The binder covers a surface formed by two parts of its target, a DUF1264-domain-containing protein from Eurotiomycetes. On one side lie a short helix near the N-terminus and neighbouring strands; on the other, an acidic loop leads into a helix bearing both charged and nonpolar side chains. The binder is a helical minibinder of 82 residues. All structures here are generated by a model, and all effects on binding are predicted from them, not measured.

Target sequence: MSDPNPEFKPLHNICEFLHALHIYADSAKQNITRYVEATHYCAHVRKDLRQCLIYDSYEKDARLIGVEYMIPKHVYLTLPDDEKKLWHSHDFEVKSGMLVLPKPEGADPEEWEKAETEAMKEVIGLYGKTWHFWQIDRGDQLPLGYPVLMGSLTEPTQIDLDPALLDRNARFGVDHEKKAENRSSIEHHDVHHHADSWWKEAKK

Starting binder sequence: MVERLIEQSREILEEMSAFKKSEEASDSEAKEVIRKSADELLEKAYDYVRNDAASSGADFPDVIDLHQLLWLIEFQLKEILS

In silico complex, binder last:
């Protein structure tokens, strides 16, 4: 008699697959853009809360490198000021075409592109708090040290996206510049002044 | 079961794509047929995902694929009915 096959139920709530670049907040404080690719598996655990597991790839042997929580502005505004400074915005990530939802097998590419653009209308207004546990760009064989705060890019001068996204674009069959064009009608989010605090520290 | 729901989702998506290009795309009665088919699948599939997938041992990548296909069905249905 075989055992029942119990599954870890929280994994089955994962409903979104996203790809973005994450920057190290401490490096950004010194006006240095240090970044890694971040593959997100997200669940919408409440209507106003998304939670994501972050891996270094979508392969079966990928390393779990971090976690992220995302909330809308009206929830973000309820946070204490010091807590607000731990969260990053998604305005540049959406408008630049850097943040993508890779197409699932069997979906029509044109219909997926329209649906993705519509999804970005919500995502652009979300605030994220991201901790990474494994600094994979160092080549560490284990997740060493304390968790590190990660953030987002907020301006085109912080990175040259073309070389940074070359492999990602090829891997997912996407073009971030075409996505930026498709997203041109999405209004910029009015980002709260405490968000992305590490970039503001860099200017001072 | 998750594989069957994925295939049914792909079939409805193909039907919706063909419908949007057809001469019947503005016909209220034809829209209602598509809506009923999509709603029945959405109800069945979301119930499966919420209540049965974990206990039935469904393959995790298939459950993610199903979620994404169901979301696309909702999006295309919204376009069809607008």
């Amino acid at each position: 008699m075989s055992d029942p096959n119990p599954e870890f139920k929280p994994l089955h709530n994962i409903c979104e697959f996203l790809h973005a670049l994450h920057i190290y907040a401490d490096s950004a404080k010194q006006n240095i853009t240090r970044y890694v690719e971040a593959t997100h598996y997200c669940a919408h655990v409440r209507k106003d809360l998304r939670q994501c597991l972050i891996y270094d790839s979508y392969e079966k042997d990928a390393r779990l490198i971090g976690v992220e929580y995302m909330i809308p502005k009206h929830v973000y505004l309820t946070l204490p000021d010091d807590e607000k400074k731990l969260w990053h915005s998604h305005d540049f990530e959406v408008k630049s075409g850097m943040l993508v939802l890779p197409k699932p097998e069997g979906a029509d590419p044109e219909e997926w592109e329209k649906a993705e653009t519509e999804a970005m209308k919500e995502v652009i207004g979300l605030y994220g708090k991201t901790w990474h546990f494994w600094q994979i760009d160092r080549g560490d064989q284990l997740p060493l040290g304390y968790p590190v705060l990660m953030g987002s890019l907020t301006e085109p001068t912080q990175i040259d996206l073309d070389p940074a996204l070359l492999d990602r674009n090829a891997r997912f069959g996407v073009d971030h510049e075409k996505k930026a064009e498709n997203r041109s009608s999405i209004e910029h989010h009015d980002v709260h002044h405490h968000a992305d605090s590490w970039w503001k520290e860099a200017k001072k | 079961m998750v594989e069957r729901l994925i295939e049914q989702s792909r079939e409805i998506l193909e039907e919706m794509s063909a419908f949007k290009k057809s001469e019947e795309a503005s016909d209220s009665e034809a829209k209602e047929v598509i809506r009923k088919s999509a709603d029945e699948l959405l109800e069945k599939a979301y119930d499966y995902v919420r209540n049965d997938a974990a206990s039935s041992g469904a393959d995790f990548p298939d459950v993610i694929d199903l979620h994404q296909l169901l979301w696309l069905i909702e999006f295309q249905l919204k376009e069809i009915l607008s």

At the start, binder helix 3 supplies most of the interface, running from F60 beside target L11 to E79 beside target K114. Binder helix 1 adds R10 and K20, and helix 2 adds A54. Each step edits the best design so far and is compared with it.

The first step, H67N, ranks worse and is dropped. Binder H67 hydrogen-bonds to the backbone of target H12 and rests against C15. Asparagine is shorter and may be unable to do both, although the variant is not placed reliably enough to show this.

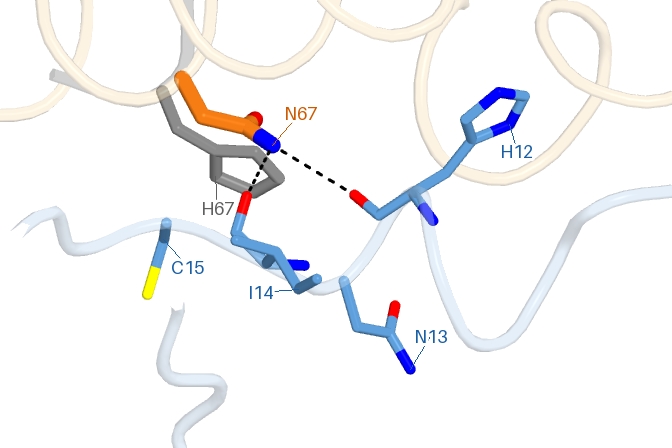
H67N beside target H12 and C15, with the old side chain in gray, the new one in orange and target residues in blue. These views use one predicted model apiece and draw its polar contacts as dashes; some don't hold up in repeat predictions, and the text doesn't count them.

Q68Y is predicted to diminish binding and is not kept. Binder Q68 lies against target P104 and W112, where a rigid aromatic ring may fit less easily than a flexible amide. The modelled complex is uncertain, so crowding remains an inference.

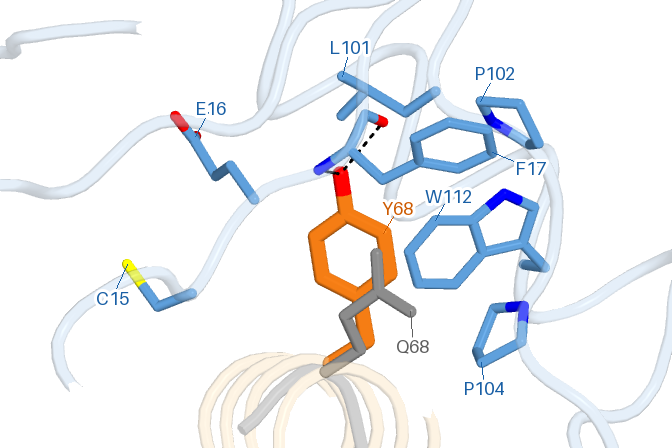
Q68Y with target F17, P104 and W112.

V63L leaves the ranking about the same, and valine stays. Binder V63 sits against target H12, which leucine only grazes. Elsewhere, binder R10 gains a salt bridge to target E105, binder L69 meets target P104, and binder A54 trades its contact with target K9 for a backbone hydrogen bond to H12. These shifts bring no clear net benefit.

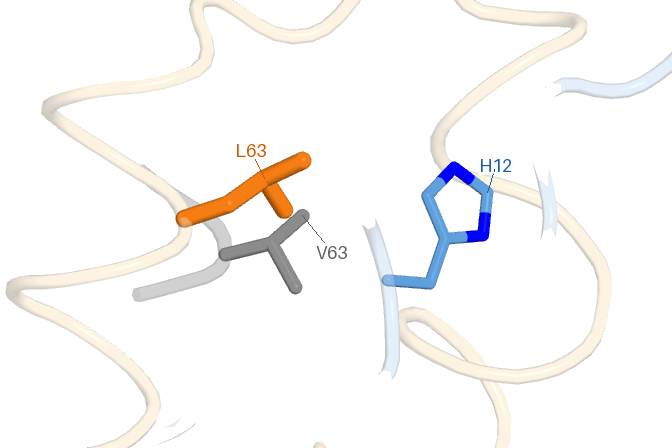
V63L next to target H12.

R10F+L69N gives a large predicted loss and is discarded. Binder R10 hydrogen-bonds to the backbone of target E105 and touches G106, while binder L69 skims the same loop. Phenylalanine removes a positive charge and a hydrogen-bond donor beside an acidic surface, a plausible cost. However, the variant has no dependable binding geometry, and the two edits cannot be separated.

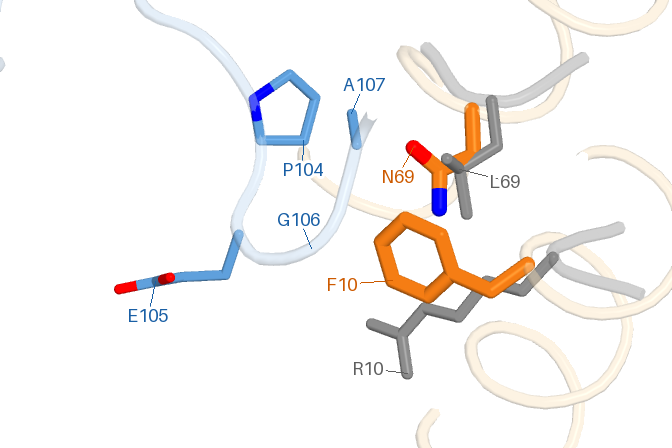
R10F+L69N along the target loop from P104 to A107.

With I6L+F60I, the design is more likely to bind, by the model, and both edits are carried forward. Binder position 6, in helix 1, has no lasting target contact before or after. Binder F60 lies on target L11 and I14, whereas isoleucine lies on L11 and H12, and binder R10 loses its hydrogen bond to target E105. A smaller, branched side chain may suit this short target helix, but an effect of L6 within the binder is also possible.

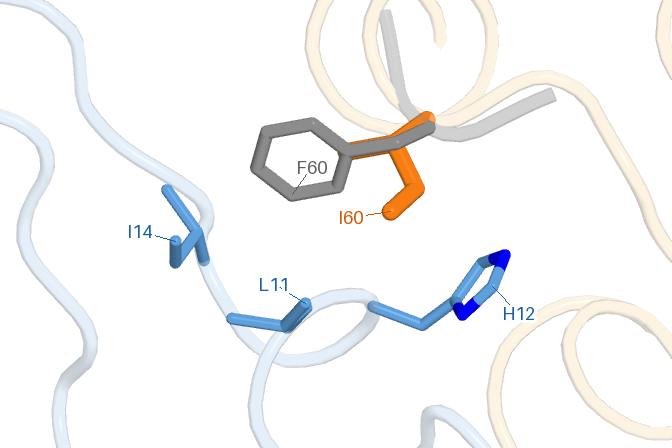
F60I with target L11, H12 and I14.

R35K+W71Y ranks far worse, and neither edit is retained. Binder R35, in helix 2, makes no consistent contact, while binder W71 covers target W112, A115 and A119. A smaller, more polar ring on this nonpolar patch is the likelier cause, but the variant's placement is uncertain and this step does not isolate it.

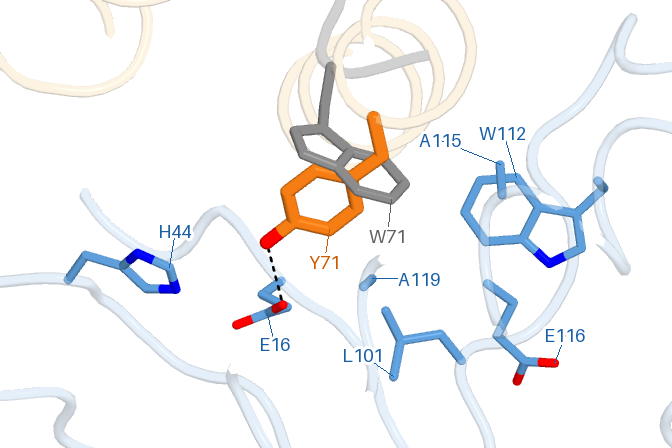
W71Y near target W112, A115 and A119.

The modelled interaction gets stronger with L13S+D27S, which becomes the best design so far. Binder L13, in helix 1, only brushes target G106, and serine loses that contact; binder loop position 27 engages the target in neither form. Binder S17, one turn from position 13, now touches and hydrogen-bonds to target E111, although binder D65 approaches the like charge of target E105. Removing leucine's bulk may let helix 1 settle differently, but neither edit can be credited alone.

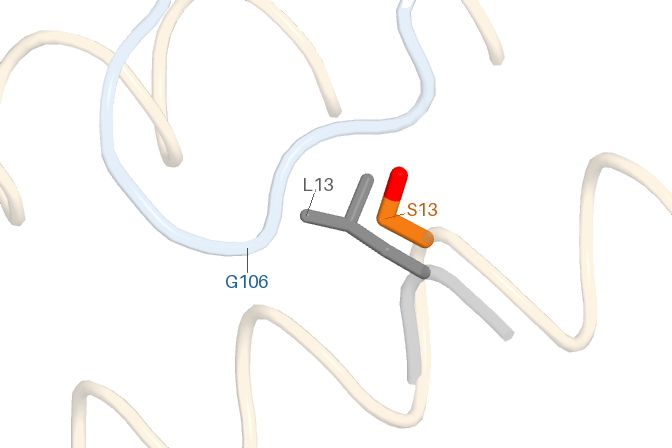
L13S beside target G106.

A53V+F75H brings a predicted loss and is set aside. In binder helix 2, valine contacts target H12 more fully than A53 does, but neighbouring A54 loses its own contact there. Binder H75 keeps the phenylalanine's partners, target K114, A115 and E118, and binder R10 comes to rest on target E105. Histidine's polarity or the shift at A54 could be responsible; the contacts do not decide between them.

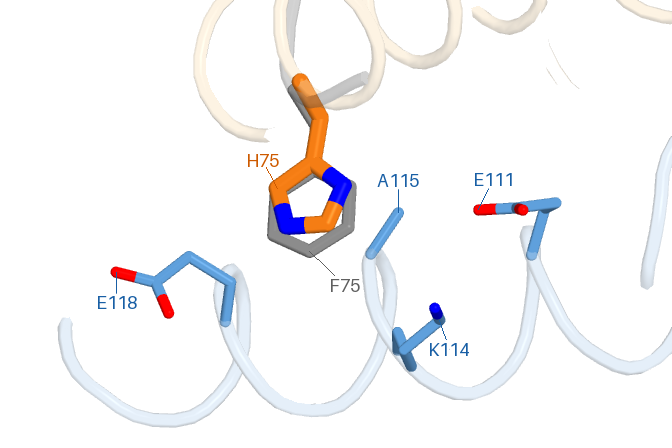
F75H with target K114, A115 and E118.

W71Y on its own makes the modelled interaction much weaker, so tryptophan stays. Tyrosine keeps target W112 but leaves A115 and A119, instead touching target L101 and hydrogen-bonding to E16. Binder positions 60, 63 and 64 gain contacts with target I14 or C15, while binder R10, S17 and I60 lose packing against target G106, E111 and L11, respectively. In this design, the new ring position appears to unsettle the wider interface.

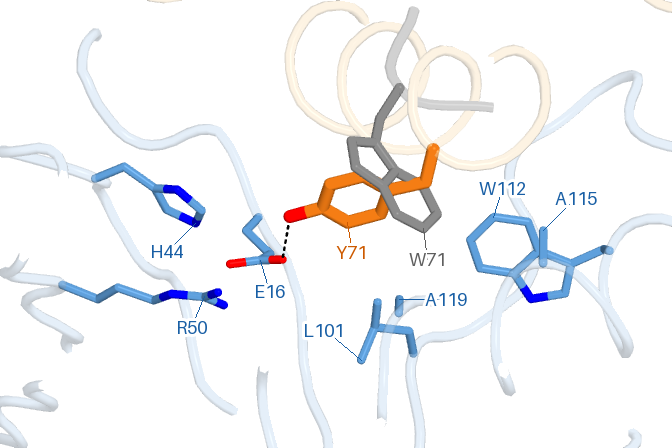
W71Y among target E16, L101, W112, A115 and A119.

E79Y is less likely to bind, by the model, and is dropped. Binder E79 forms a salt bridge with target K114, despite lying near the like charge of target E111. Tyrosine scarcely reaches K114, and the hydrogen bond from binder S17 to E111 also disappears. Those polar contacts seem to be worth more than relief from the repulsion.

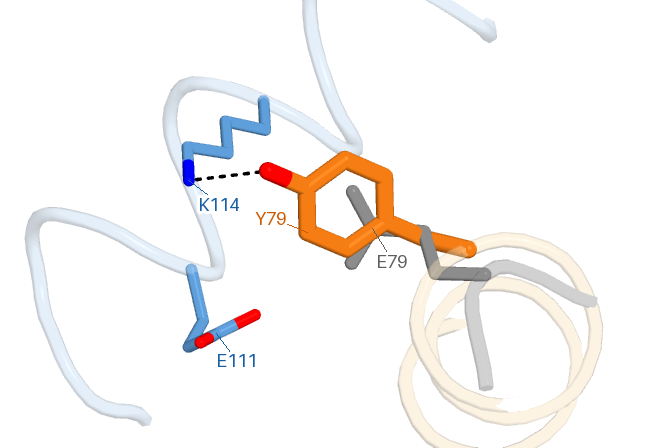
E79Y beside target E111 and K114.

I64M is predicted to boost binding and is kept. Binder I64, in helix 3, touches target I14 and Y41; methionine retains both and extends to C15, E16 and F17. Its longer, flexible side chain probably follows the strand surface better than branched isoleucine does. Binder D65 also moves clear of the charge on target E105, while binder W71 loses contact with target A115.

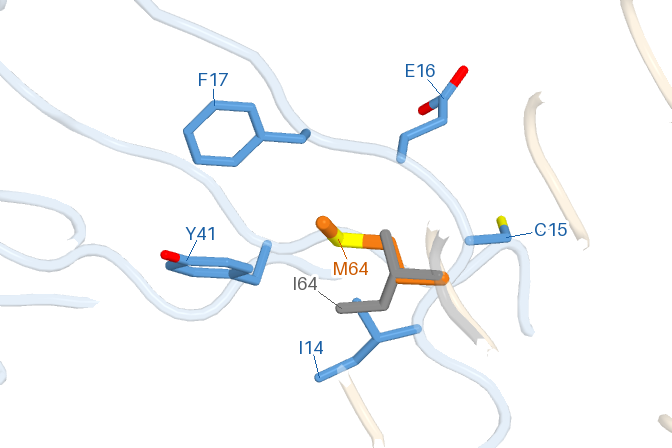
I64M with target I14, C15, E16, F17 and Y41.

A large predicted loss follows R10D+E79K, and both edits are discarded. Binder R10, which by now has regained its hydrogen bond to the backbone of target E105, gives way to an aspartate that touches only G106. Binder K79 loses the salt bridge to target K114 and finds no steady partner. Each reversal puts a like charge in a former partner's neighbourhood, so either or both could explain the result.

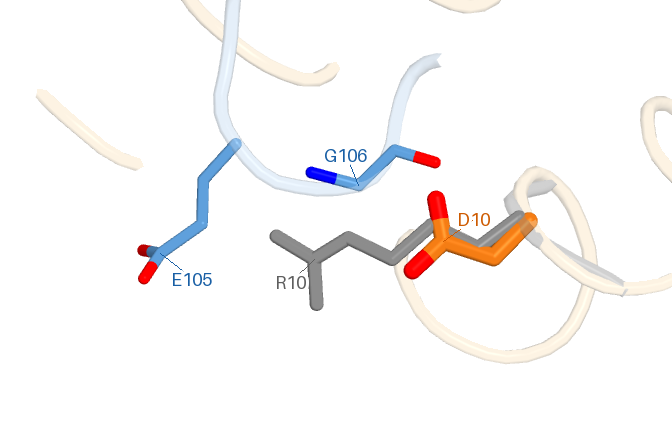
R10D beside target E105 and G106.

D65Q makes no appreciable difference to predicted binding and is not adopted. Binder D65, in helix 3, skims target P104 and E105, and glutamine skims only E105. Removing an acid here might be expected to help, but binder H67 and Q68 lose their hydrogen bonds to the backbones of target H12 and F17, and binder L69 leaves target A107. These effects may cancel.

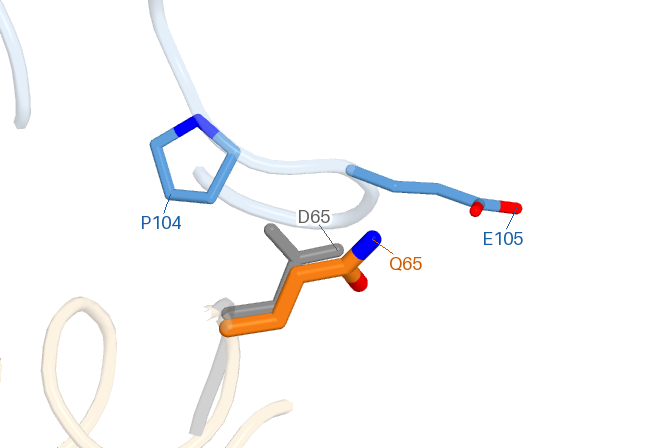
D65Q near target P104 and E105.

S17K yields a predicted gain and is carried forward. Binder S17 hydrogen-bonds to target E111; lysine gives up that bond but still lies against E111 and reaches target D108 to form a salt bridge. Binder Q76 switches from packing to hydrogen bonding with E111. A long, positive side chain appears to suit this acidic stretch, even though binder E14 and D65 now sit near the like charges of target D108 and E105.

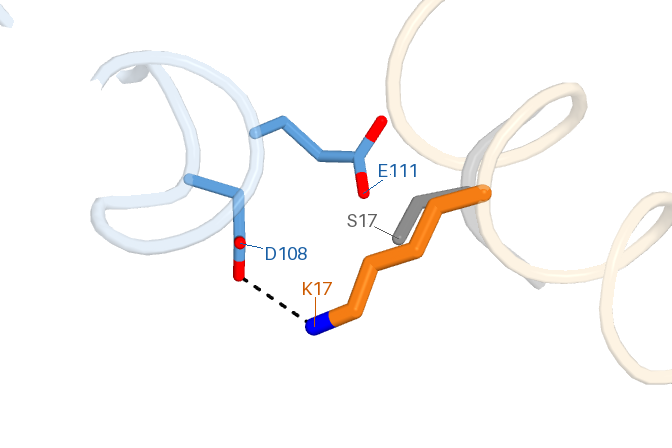
S17K with target D108 and E111.

E14R+V49I+W71Y ranks better, and all three edits are kept. In binder helix 1, arginine removes the like-charge pairing of E14 with target D108 while only grazing G106, and binder K17 gains a salt bridge to target E110. Binder position 49, in helix 2, has no steady contact either way. Binder W71 by now rests only on target A119, whereas tyrosine covers A115 and A119 and hydrogen-bonds to the A119 backbone. This differs from the earlier tyrosine's turn toward target E16, suggesting that the edit's effect depends on its surroundings. It may help here, or the other edits may outweigh its cost.

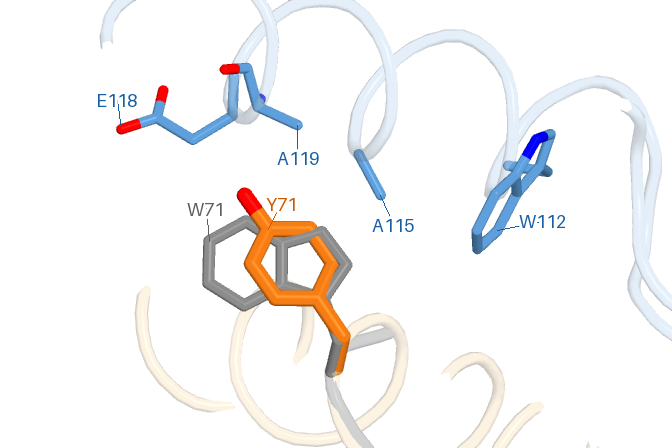
W71Y with target W112, A115, E118 and A119.

This last design is the best overall. It carries I6L+L13S+E14R+S17K+D27S+V49I+F60I+I64M+W71Y, ranks far better than the start, and has a confidently predicted interface.

Final binder sequence: MVERLLEQSREISREMKAFKKSEEASSSEAKEVIRKSADELLEKAYDYIRNDAASSGADIPDVMDLHQLLYLIEFQLKEILS

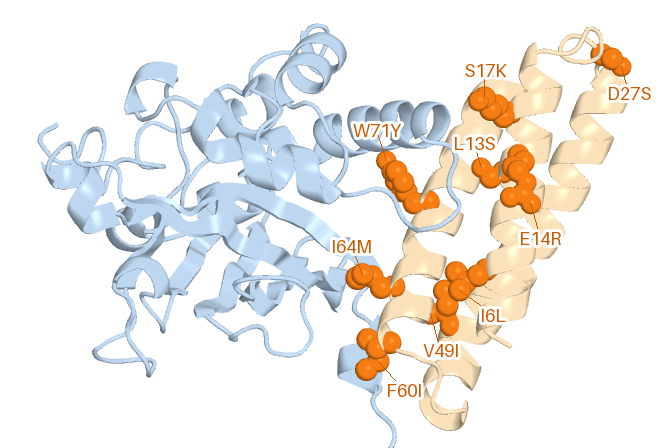
The final complex, with the target in pale blue, the binder in pale orange and side chains that differ from the start as orange spheres.

Against this target, the predictions favor a binder whose helix 3 spans both halves of the site with mostly nonpolar side chains. Binder I60 and V63, helped by A54, cover the target helix around L11 and H12, and a long, flexible methionine at 64 covers the strands. Binder H67 and Q68 hold the centre, where a shorter amide at 67 or an aromatic ring at 68 is disfavored. Binder L72 and aromatic rings at 71 and 75 cover the target helix from E111 to A119. Tyrosine at 71 calls for caution, since it ranks far worse in earlier designs and appears in a gain only alongside other edits.

Around this core, the predictions favor complementary charges: long, positive side chains at binder positions 10, 17 and 20 facing the acidic target stretch from E105 to E111, possibly no acid at binder position 14, and glutamate at 79 opposite target K114. Replacing binder R10 or E79 is best avoided, as every variant that does so ranks worse, although R10 is only ever changed together with another residue.